# Shaping a nanobody against a bacterial DNA-binding protein

The target is a DNA-binding protein from Gammaproteobacteria, possibly a single domain of it: MSIDDEIRAHLERLGVVPLLGGLIPESVTAELLGYAPSYLRRLAAAGQPPLPYVRRGNRRFYKVDDIRRFATETVG

The starting binder is a nanobody (VHH): QVQLVESGGGLVQPGGSLRLSCVDSRSSSIFSERNWYRQAPGKERELVAALFLARSPTYADSVKGRFTISRDNAKNTVYLQMRDLKPEDTAVYYCNLENVLTGVRSPWGQGTQVTVSS

In silico complex, binder last:
């Protein structure tokens, strides 16, 4: 089972459907990665996000492709 | 908050089989390594088997060929299938998650006792 399959299965369990472009909300991204709910928000506010995000208004979204890349680079 | 619950232990004769289960009542991160450890009386806890994503599982040399780690993501359950059990396998078995991104390890549960004795 690939990392993509794991991400997709997890999103299905959460009832989350990615937006156009594969975008998922910051809180869902934190849960997927195993971070505390506010972790990504605090790092983004400090100018040190661990992976890229897209801003839509006051909300941050993360691309599934970027999450996969982050995981691949981190776990080796 | 989250505590893993081990089950499936018991008393068996040498050569017997058991399947241990470990249920995580919450969805864990996909980046958690699923581990089985054991601790015999008077000894330190030792890693028995580890499973991460689609990688080949790793095993302690003493259990290779006899034990199999697997998982069922739909049930948030990790298994340890033990075959050809020996007296030296007698221990309390613990499951544990370690997030490889954060280094955070789940709390240890109560474990499940496996006793191999004639």
């Amino acid at each position: 089972m690939s990392i993509d399959d794991e991400i997709r299965a997890h999103l299905e369990r959460l009832g989350v459907v990615p937006l156009l472009g594969g975008l998922i909300p910051e809180s869902v991204t934190a849960e997927l990665l195993g971070y505390a709910p506010s972790y990504l928000r605090r790092l983004a506010a400090a100018g040190q996000p661990p992976l890229p995000y897209v801003r839509r208004g006051n909300r941050r979204f993360y691309k599934v492709d970027d999450i996969r890349r982050f995981a691949t680079e981190t776990v080796g | 908050q989250v505590q893993l619950v081990e089950s499936g232990g018991g008393l068996v004769q040498p050569g017997g089989s058991l399947r241990l289960s470990c249920v995580d009542s919450r969805s864990s991160s996909i980046f958690s390594e699923r581990n089985w450890y054991r601790q015999a009386p008077g000894k330190e806890r030792e890693l028995v088997a580890a499973l991460f994503l689609a990688r080949s599982p790793t095993y302690a040399d003493s259990v290779k060929g006899r034990f199999t780690i697997s998982r069922d993501n739909a049930k948030n359950t990790v298994y340890l299938q033990m075959r050809d059990l020996k007296p030296e396998d007698t221990a309390v078995y613990y499951c544990n998650l370690e997030n490889v991104l954060t280094g955070v390890r789940s709390p240890w549960g109560q474990g499940t006792q496996v006793t191999v004795s004639s």

The site comprises the target's helical residues I3, E6, I7, H10, R13, L32, L33, I67, F70, A71 and T72, with M1, S2, G34 and Y35 in loops. All three binder CDRs reach the target, while the binder's framework residues R71 and N73 form a salt bridge and a hydrogen bond, respectively, with target E6. Numbering is sequential along each chain and follows no antibody scheme.

All structures and effects on binding are computed, and none has been tested by experiment. Each mutant is compared with its parent, the best design up to that point.

## The CDR loops across the site

The first mutant replaces S with L at position 29, in CDR1, and is predicted to improve binding. S29 hydrogen-bonds to the backbone of target L32 and L33, whereas L29 only grazes target G34. Elsewhere, the binder's A54 backbone gains a hydrogen bond to target E6, binder R55 gains one to the target T72 backbone, and binder L101 meets target Y35, although binder F52 leaves target V75. The benefit may therefore come from a resettling of the interface. This mutant becomes the parent.

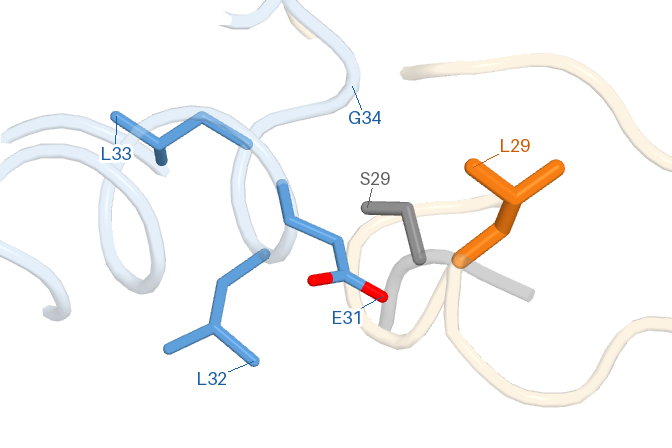
S to L at position 29 near target E31, L32, L33 and G34, with the old side chain gray, the new one orange and target residues blue. In every panel, a dashed line is a polar contact in that particular model; the text follows the consensus of the predictions, so the two can differ.

Combining A to N at position 54, in CDR2, with L to E at position 101, in CDR3, ranks far worse. The parent's A54 bonds through its backbone to target E6, and its L101 lies against target L33, Y35, F70 and A71. The mutant cannot be placed reliably on the target. A charge in that hydrophobic patch is a plausible cause, but the two replacements are not tested separately.

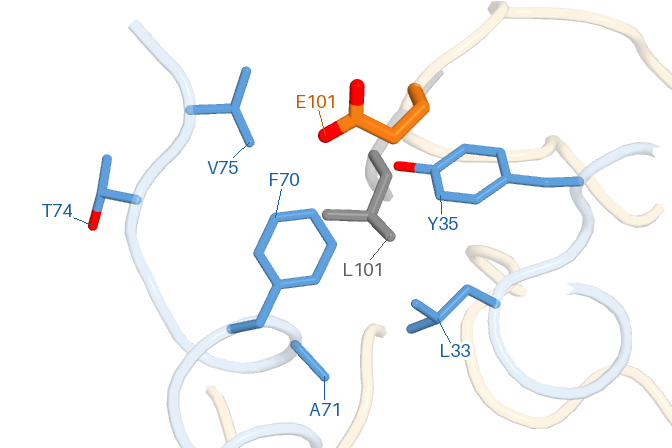
L to E at position 101, with target L33, Y35, F70, A71, T74 and V75.

Within CDR1, L to G at position 29 together with I to T at position 30 is predicted to destabilize the complex greatly. Binder L29 makes little contact, but I30 rests on target I7 and H10. No dependable binding arrangement emerges for the mutant. Glycine may loosen the loop and threonine offers less nonpolar surface, so either could contribute.

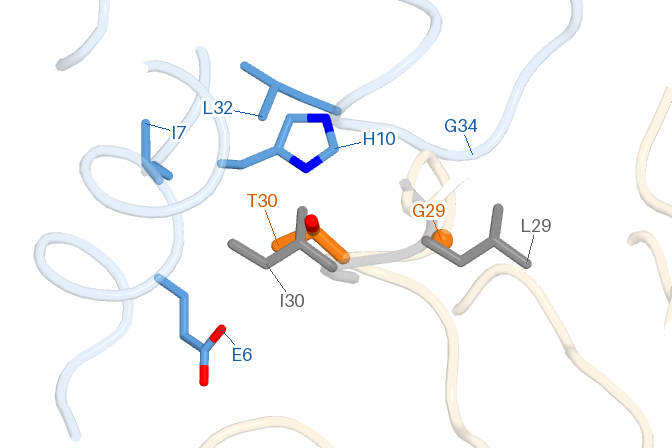
L to G at position 29 and I to T at position 30, with target E6, I7, H10, L32 and G34.

R to V at position 55, in CDR2, is expected to hurt. The binder's arginine hydrogen-bonds to the backbone of target T72, while valine keeps no consistent contact. A short hydrocarbon side chain has neither the reach nor the donor groups for that bond, which probably explains the loss.

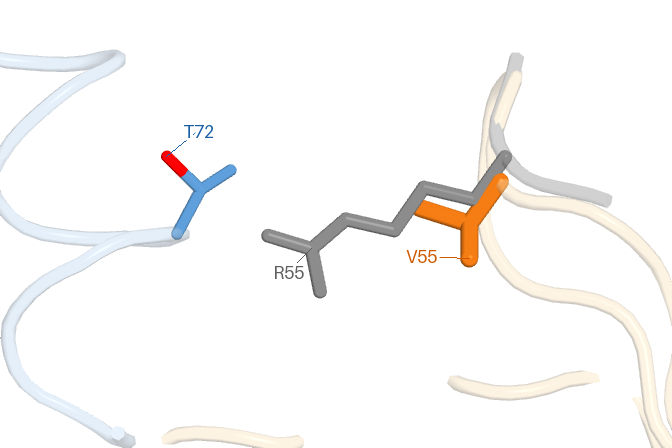
R to V at position 55, with target T72.

Predicted binding is also reduced by I to V at position 30. Binder I30 touches target I7 and H10; the smaller valine keeps H10 but exchanges I7 for L32. CDR2 adjusts too: F52 regains target V75, while L53 and the A54 backbone both lose target E6. Removing one methylene group seems to leave this part of the site less well filled.

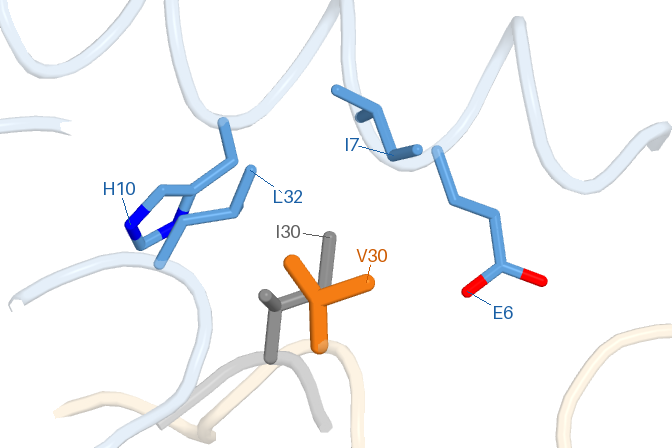
I to V at position 30, with target E6, I7, H10 and L32.

A CDR1 mutant carrying S to L at position 27 and F to V at position 31 ranks far below the parent. Binder S27 only brushes target H10, but F31 sits among target I7, L32, L33, I67 and A71. The mutant's position on the target is uncertain. Shrinking the ring in this hydrophobic pocket is the likelier cause, although the replacement at 27 cannot be excluded.

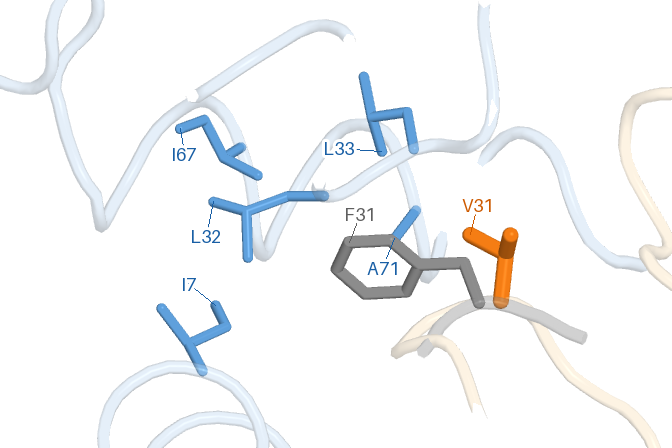
F to V at position 31, with target I7, L32, L33, I67 and A71.

## Contacts around target E6, L33 and T72

F to Y at position 52, in CDR2, is predicted to impair binding. The binder's phenylalanine leans on target T72, whereas tyrosine hydrogen-bonds to the backbone of target A71. Target E6 also gains contact with binder I30 and loses it with binder L53. A new hydrogen bond is not automatically a benefit: here it may fail to repay the lost packing and the cost of removing water from the hydroxyl.

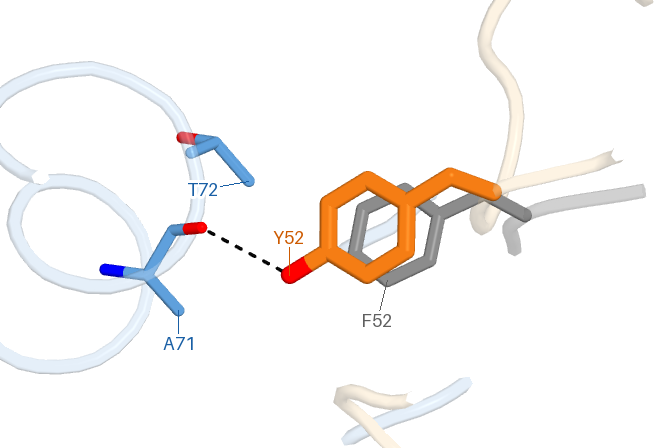
F to Y at position 52, with target A71 and T72.

With N to W at position 99, in CDR3, predicted binding is greatly reduced. Binder N99 hydrogen-bonds to the backbone of target L33, and the tryptophan mutant has no trustworthy docked structure. The bulky indole probably cannot fit where the small amide meets the target's main chain.

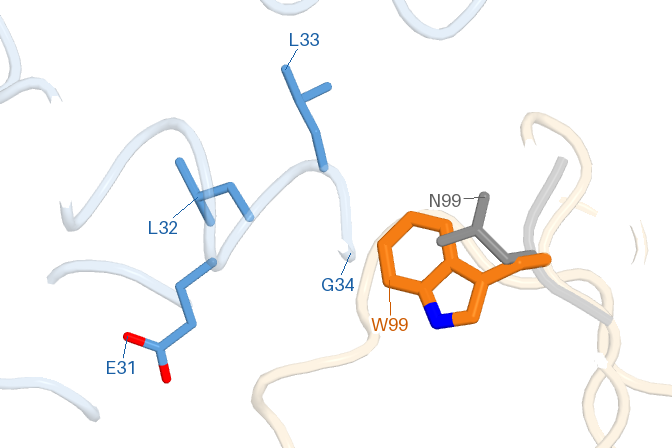
N to W at position 99, with target E31, L32, L33 and G34.

L to F at position 53, in CDR2, ranks worse. The ring retains leucine's contacts with target I3 and E6 and adds target T72, but the neighboring binder A54 loses its backbone hydrogen bond to E6. The extra bulk may displace the loop enough to outweigh the added contact.

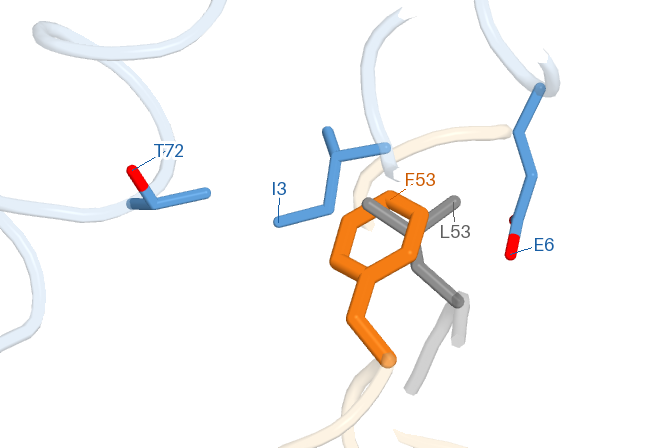
L to F at position 53, with target I3, E6 and T72.

Replacing R with I at position 55 is predicted to destabilize the complex. Isoleucine finds a nonpolar contact with target I3 but gives up arginine's hydrogen bond to the target T72 backbone. Taken with the valine result, this suggests that a long hydrogen-bond donor suits the position better than a branched hydrophobe.

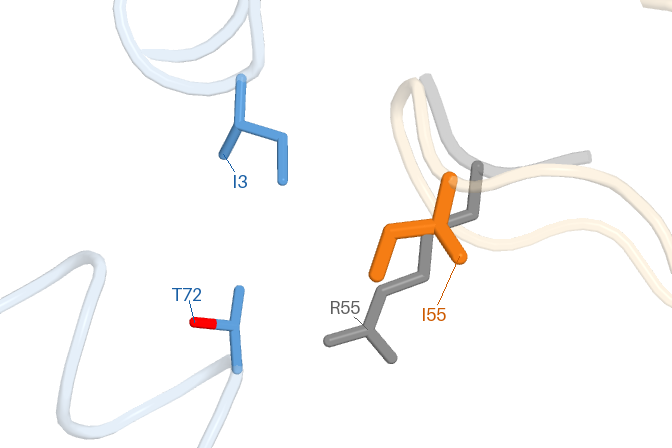
R to I at position 55, with target I3 and T72.

L to I at position 29, paired with L to W at position 53, is expected to hurt severely. In the parent, L29 skims target G34 and L53 lies against target I3 and E6; the mutant yields no credible placement. Crowding by tryptophan would agree with the phenylalanine result at 53, though isoleucine's branching near the backbone could also disturb CDR1.

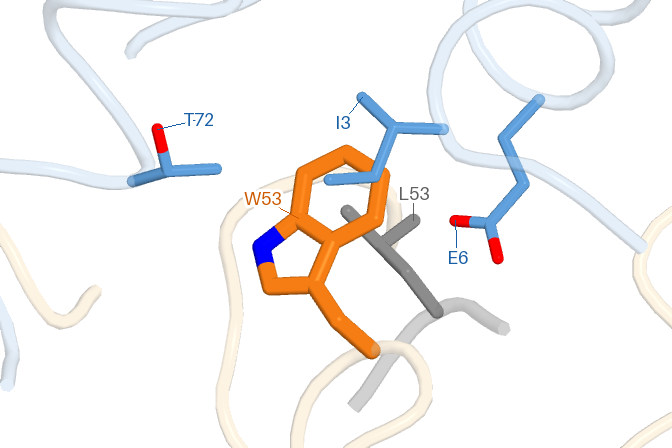
L to W at position 53, with target I3, E6 and T72.

A to T at position 54 with L to V at position 101 is predicted to stabilize the complex. Binder T54 packs against target E6 in place of alanine's backbone hydrogen bond, and binder L53 loses its E6 contact. Binder V101 keeps target L33, Y35 and A71 but no longer reaches F70. Unlike the earlier N and E pair, these replacements keep position 101 nonpolar. The contacts do not clearly explain the gain, and neither replacement can be credited alone. Both pass into the new parent.

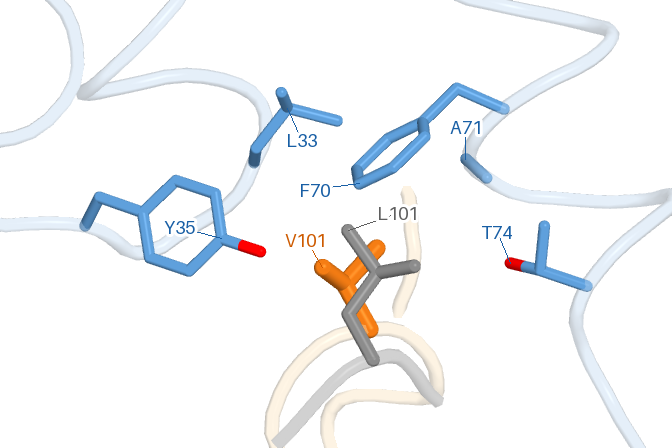
L to V at position 101, with target L33, Y35, F70, A71 and T74.

## The CDR1 hydrophobic patch and neighboring CDR2

S to I at position 28 combined with F to W at position 31 ranks much worse. Either residue at 28 makes only glancing contact with target H10. Binder W31 retains target I7, L33 and A71, but loses I67 and trades packing against L32 for a hydrogen bond to its backbone. Binder F52 and L53 also lose target T72 and I3, respectively. The larger ring may sit poorly in the pocket and lever CDR2 away, although its effect is not isolated.

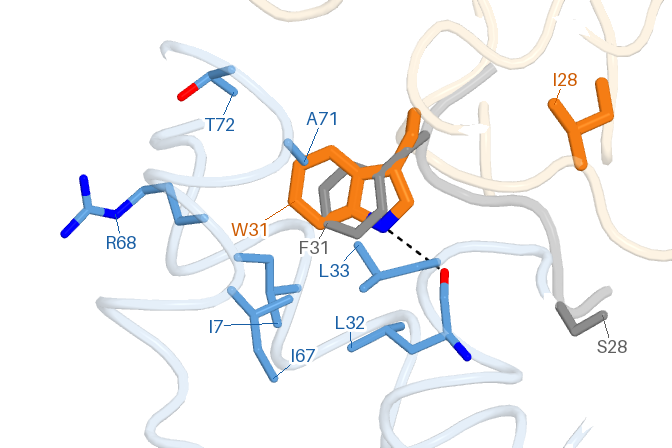
S to I at position 28 and F to W at position 31, with target I7, L32, L33, I67, R68, A71 and T72.

I to F at position 30 is expected to help. In the current parent, I30 contacts target E6, I7 and H10; phenylalanine keeps these and extends to target L32. Valine also reached L32, but lost I7, so the advantage probably lies in spanning the whole patch at once. F30 is carried forward.

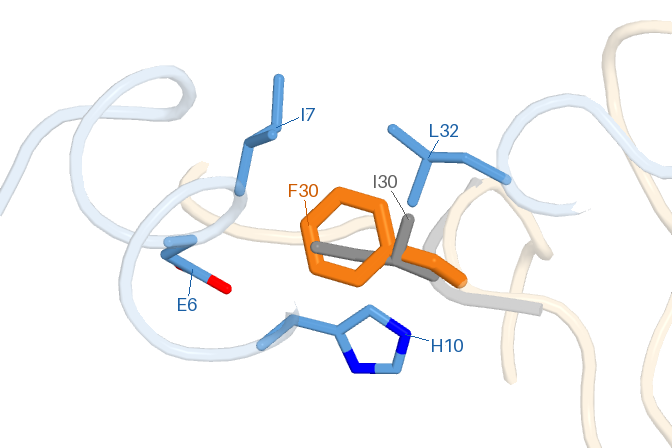
I to F at position 30, with target E6, I7, H10 and L32.

From this parent, F to M at position 30 reduces predicted binding. Methionine still meets target E6, I7 and H10 but loses L32. Its narrow, flexible chain seems to cover the surface less well than a flat ring.

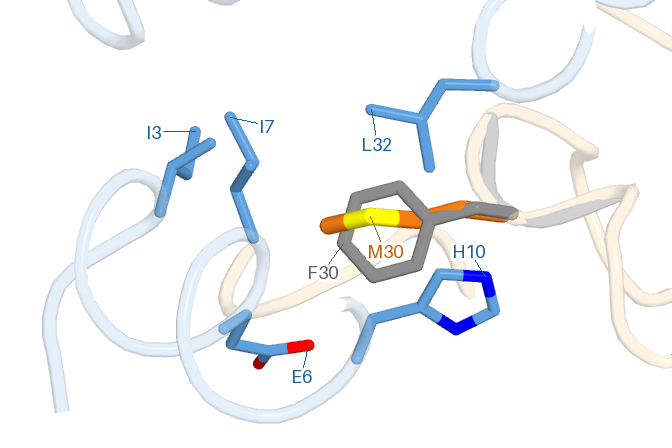
F to M at position 30, with target I3, E6, I7, H10 and L32.

F to W at position 30 is predicted to impair binding sharply. Whereas F30 bridges target E6, I7, H10 and L32, the tryptophan mutant has no reliable bound orientation. The patch appears to have a size limit, accommodating a phenyl ring but not an indole.

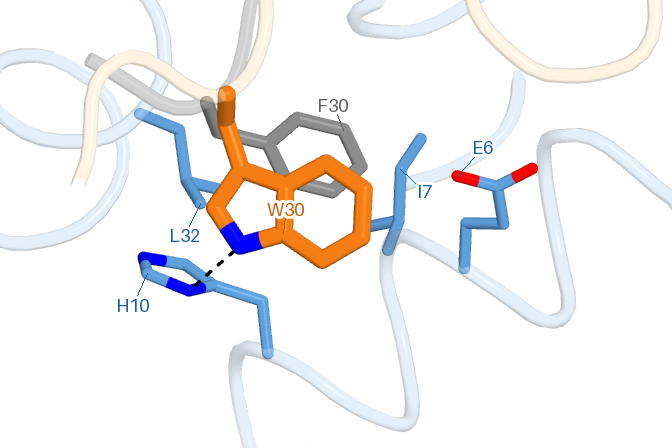
F to W at position 30, with target E6, I7, H10 and L32.

F to R at position 52 ranks worse than the parent. Arginine forms no lasting contact to replace phenylalanine's packing against target T72. Binder T54 shifts from target E6 to T72, binder L53 loses target I3, and binder R55 loses its bond to the T72 backbone. As with tyrosine, added polarity seems unhelpful here, perhaps because the plain ring helps seat CDR2.

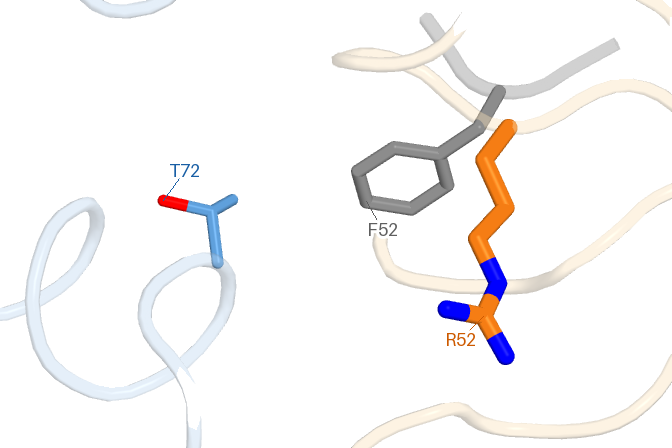
F to R at position 52, with target T72.

## What the target wants from a binder

The best design carries S to L at position 29, I to F at position 30, A to T at position 54 and L to V at position 101. It ranks far better than the start, and its modeled interface is moderately confident.

Its sequence is: QVQLVESGGGLVQPGGSLRLSCVDSRSSLFFSERNWYRQAPGKERELVAALFLTRSPTYADSVKGRFTISRDNAKNTVYLQMRDLKPEDTAVYYCNLENVVTGVRSPWGQGTQVTVSS

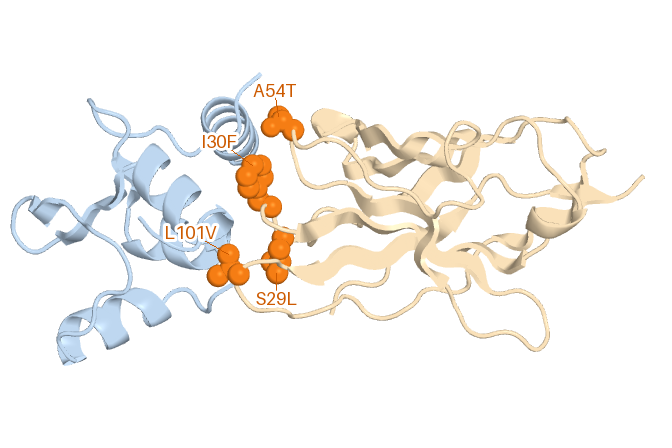
The final complex, with the target pale blue, the binder pale orange and side chains that differ from the start as orange spheres.

The predictions favor a hydrophobic center of closely matched size. Binder F30 spans target E6, I7, H10 and L32, while binder F31 occupies the pocket formed by target I7, L32, L33, I67 and A71. Around them, they favor binder F52 against target T72, binder L53 against target I3, and leucine over serine at 29. A small nonpolar V101 against target L33, Y35 and A71 is favored together with T54 beside target E6.

The polar contacts to preserve run from binder R55 to the target T72 backbone and from binder N99 to the target L33 backbone. Binder R71 and N73 also hold target E6, and binder T102 lies against target G34 and Y35, though these positions are never varied.

The predictions argue against tryptophan at 30 or 99, smaller or more flexible residues at 30, added polarity at 52, aromatic bulk at 53 and branched hydrophobes at 55. Shrinking or enlarging F31 and placing a negative charge at 101 also look unfavorable, but that evidence comes only from double mutants.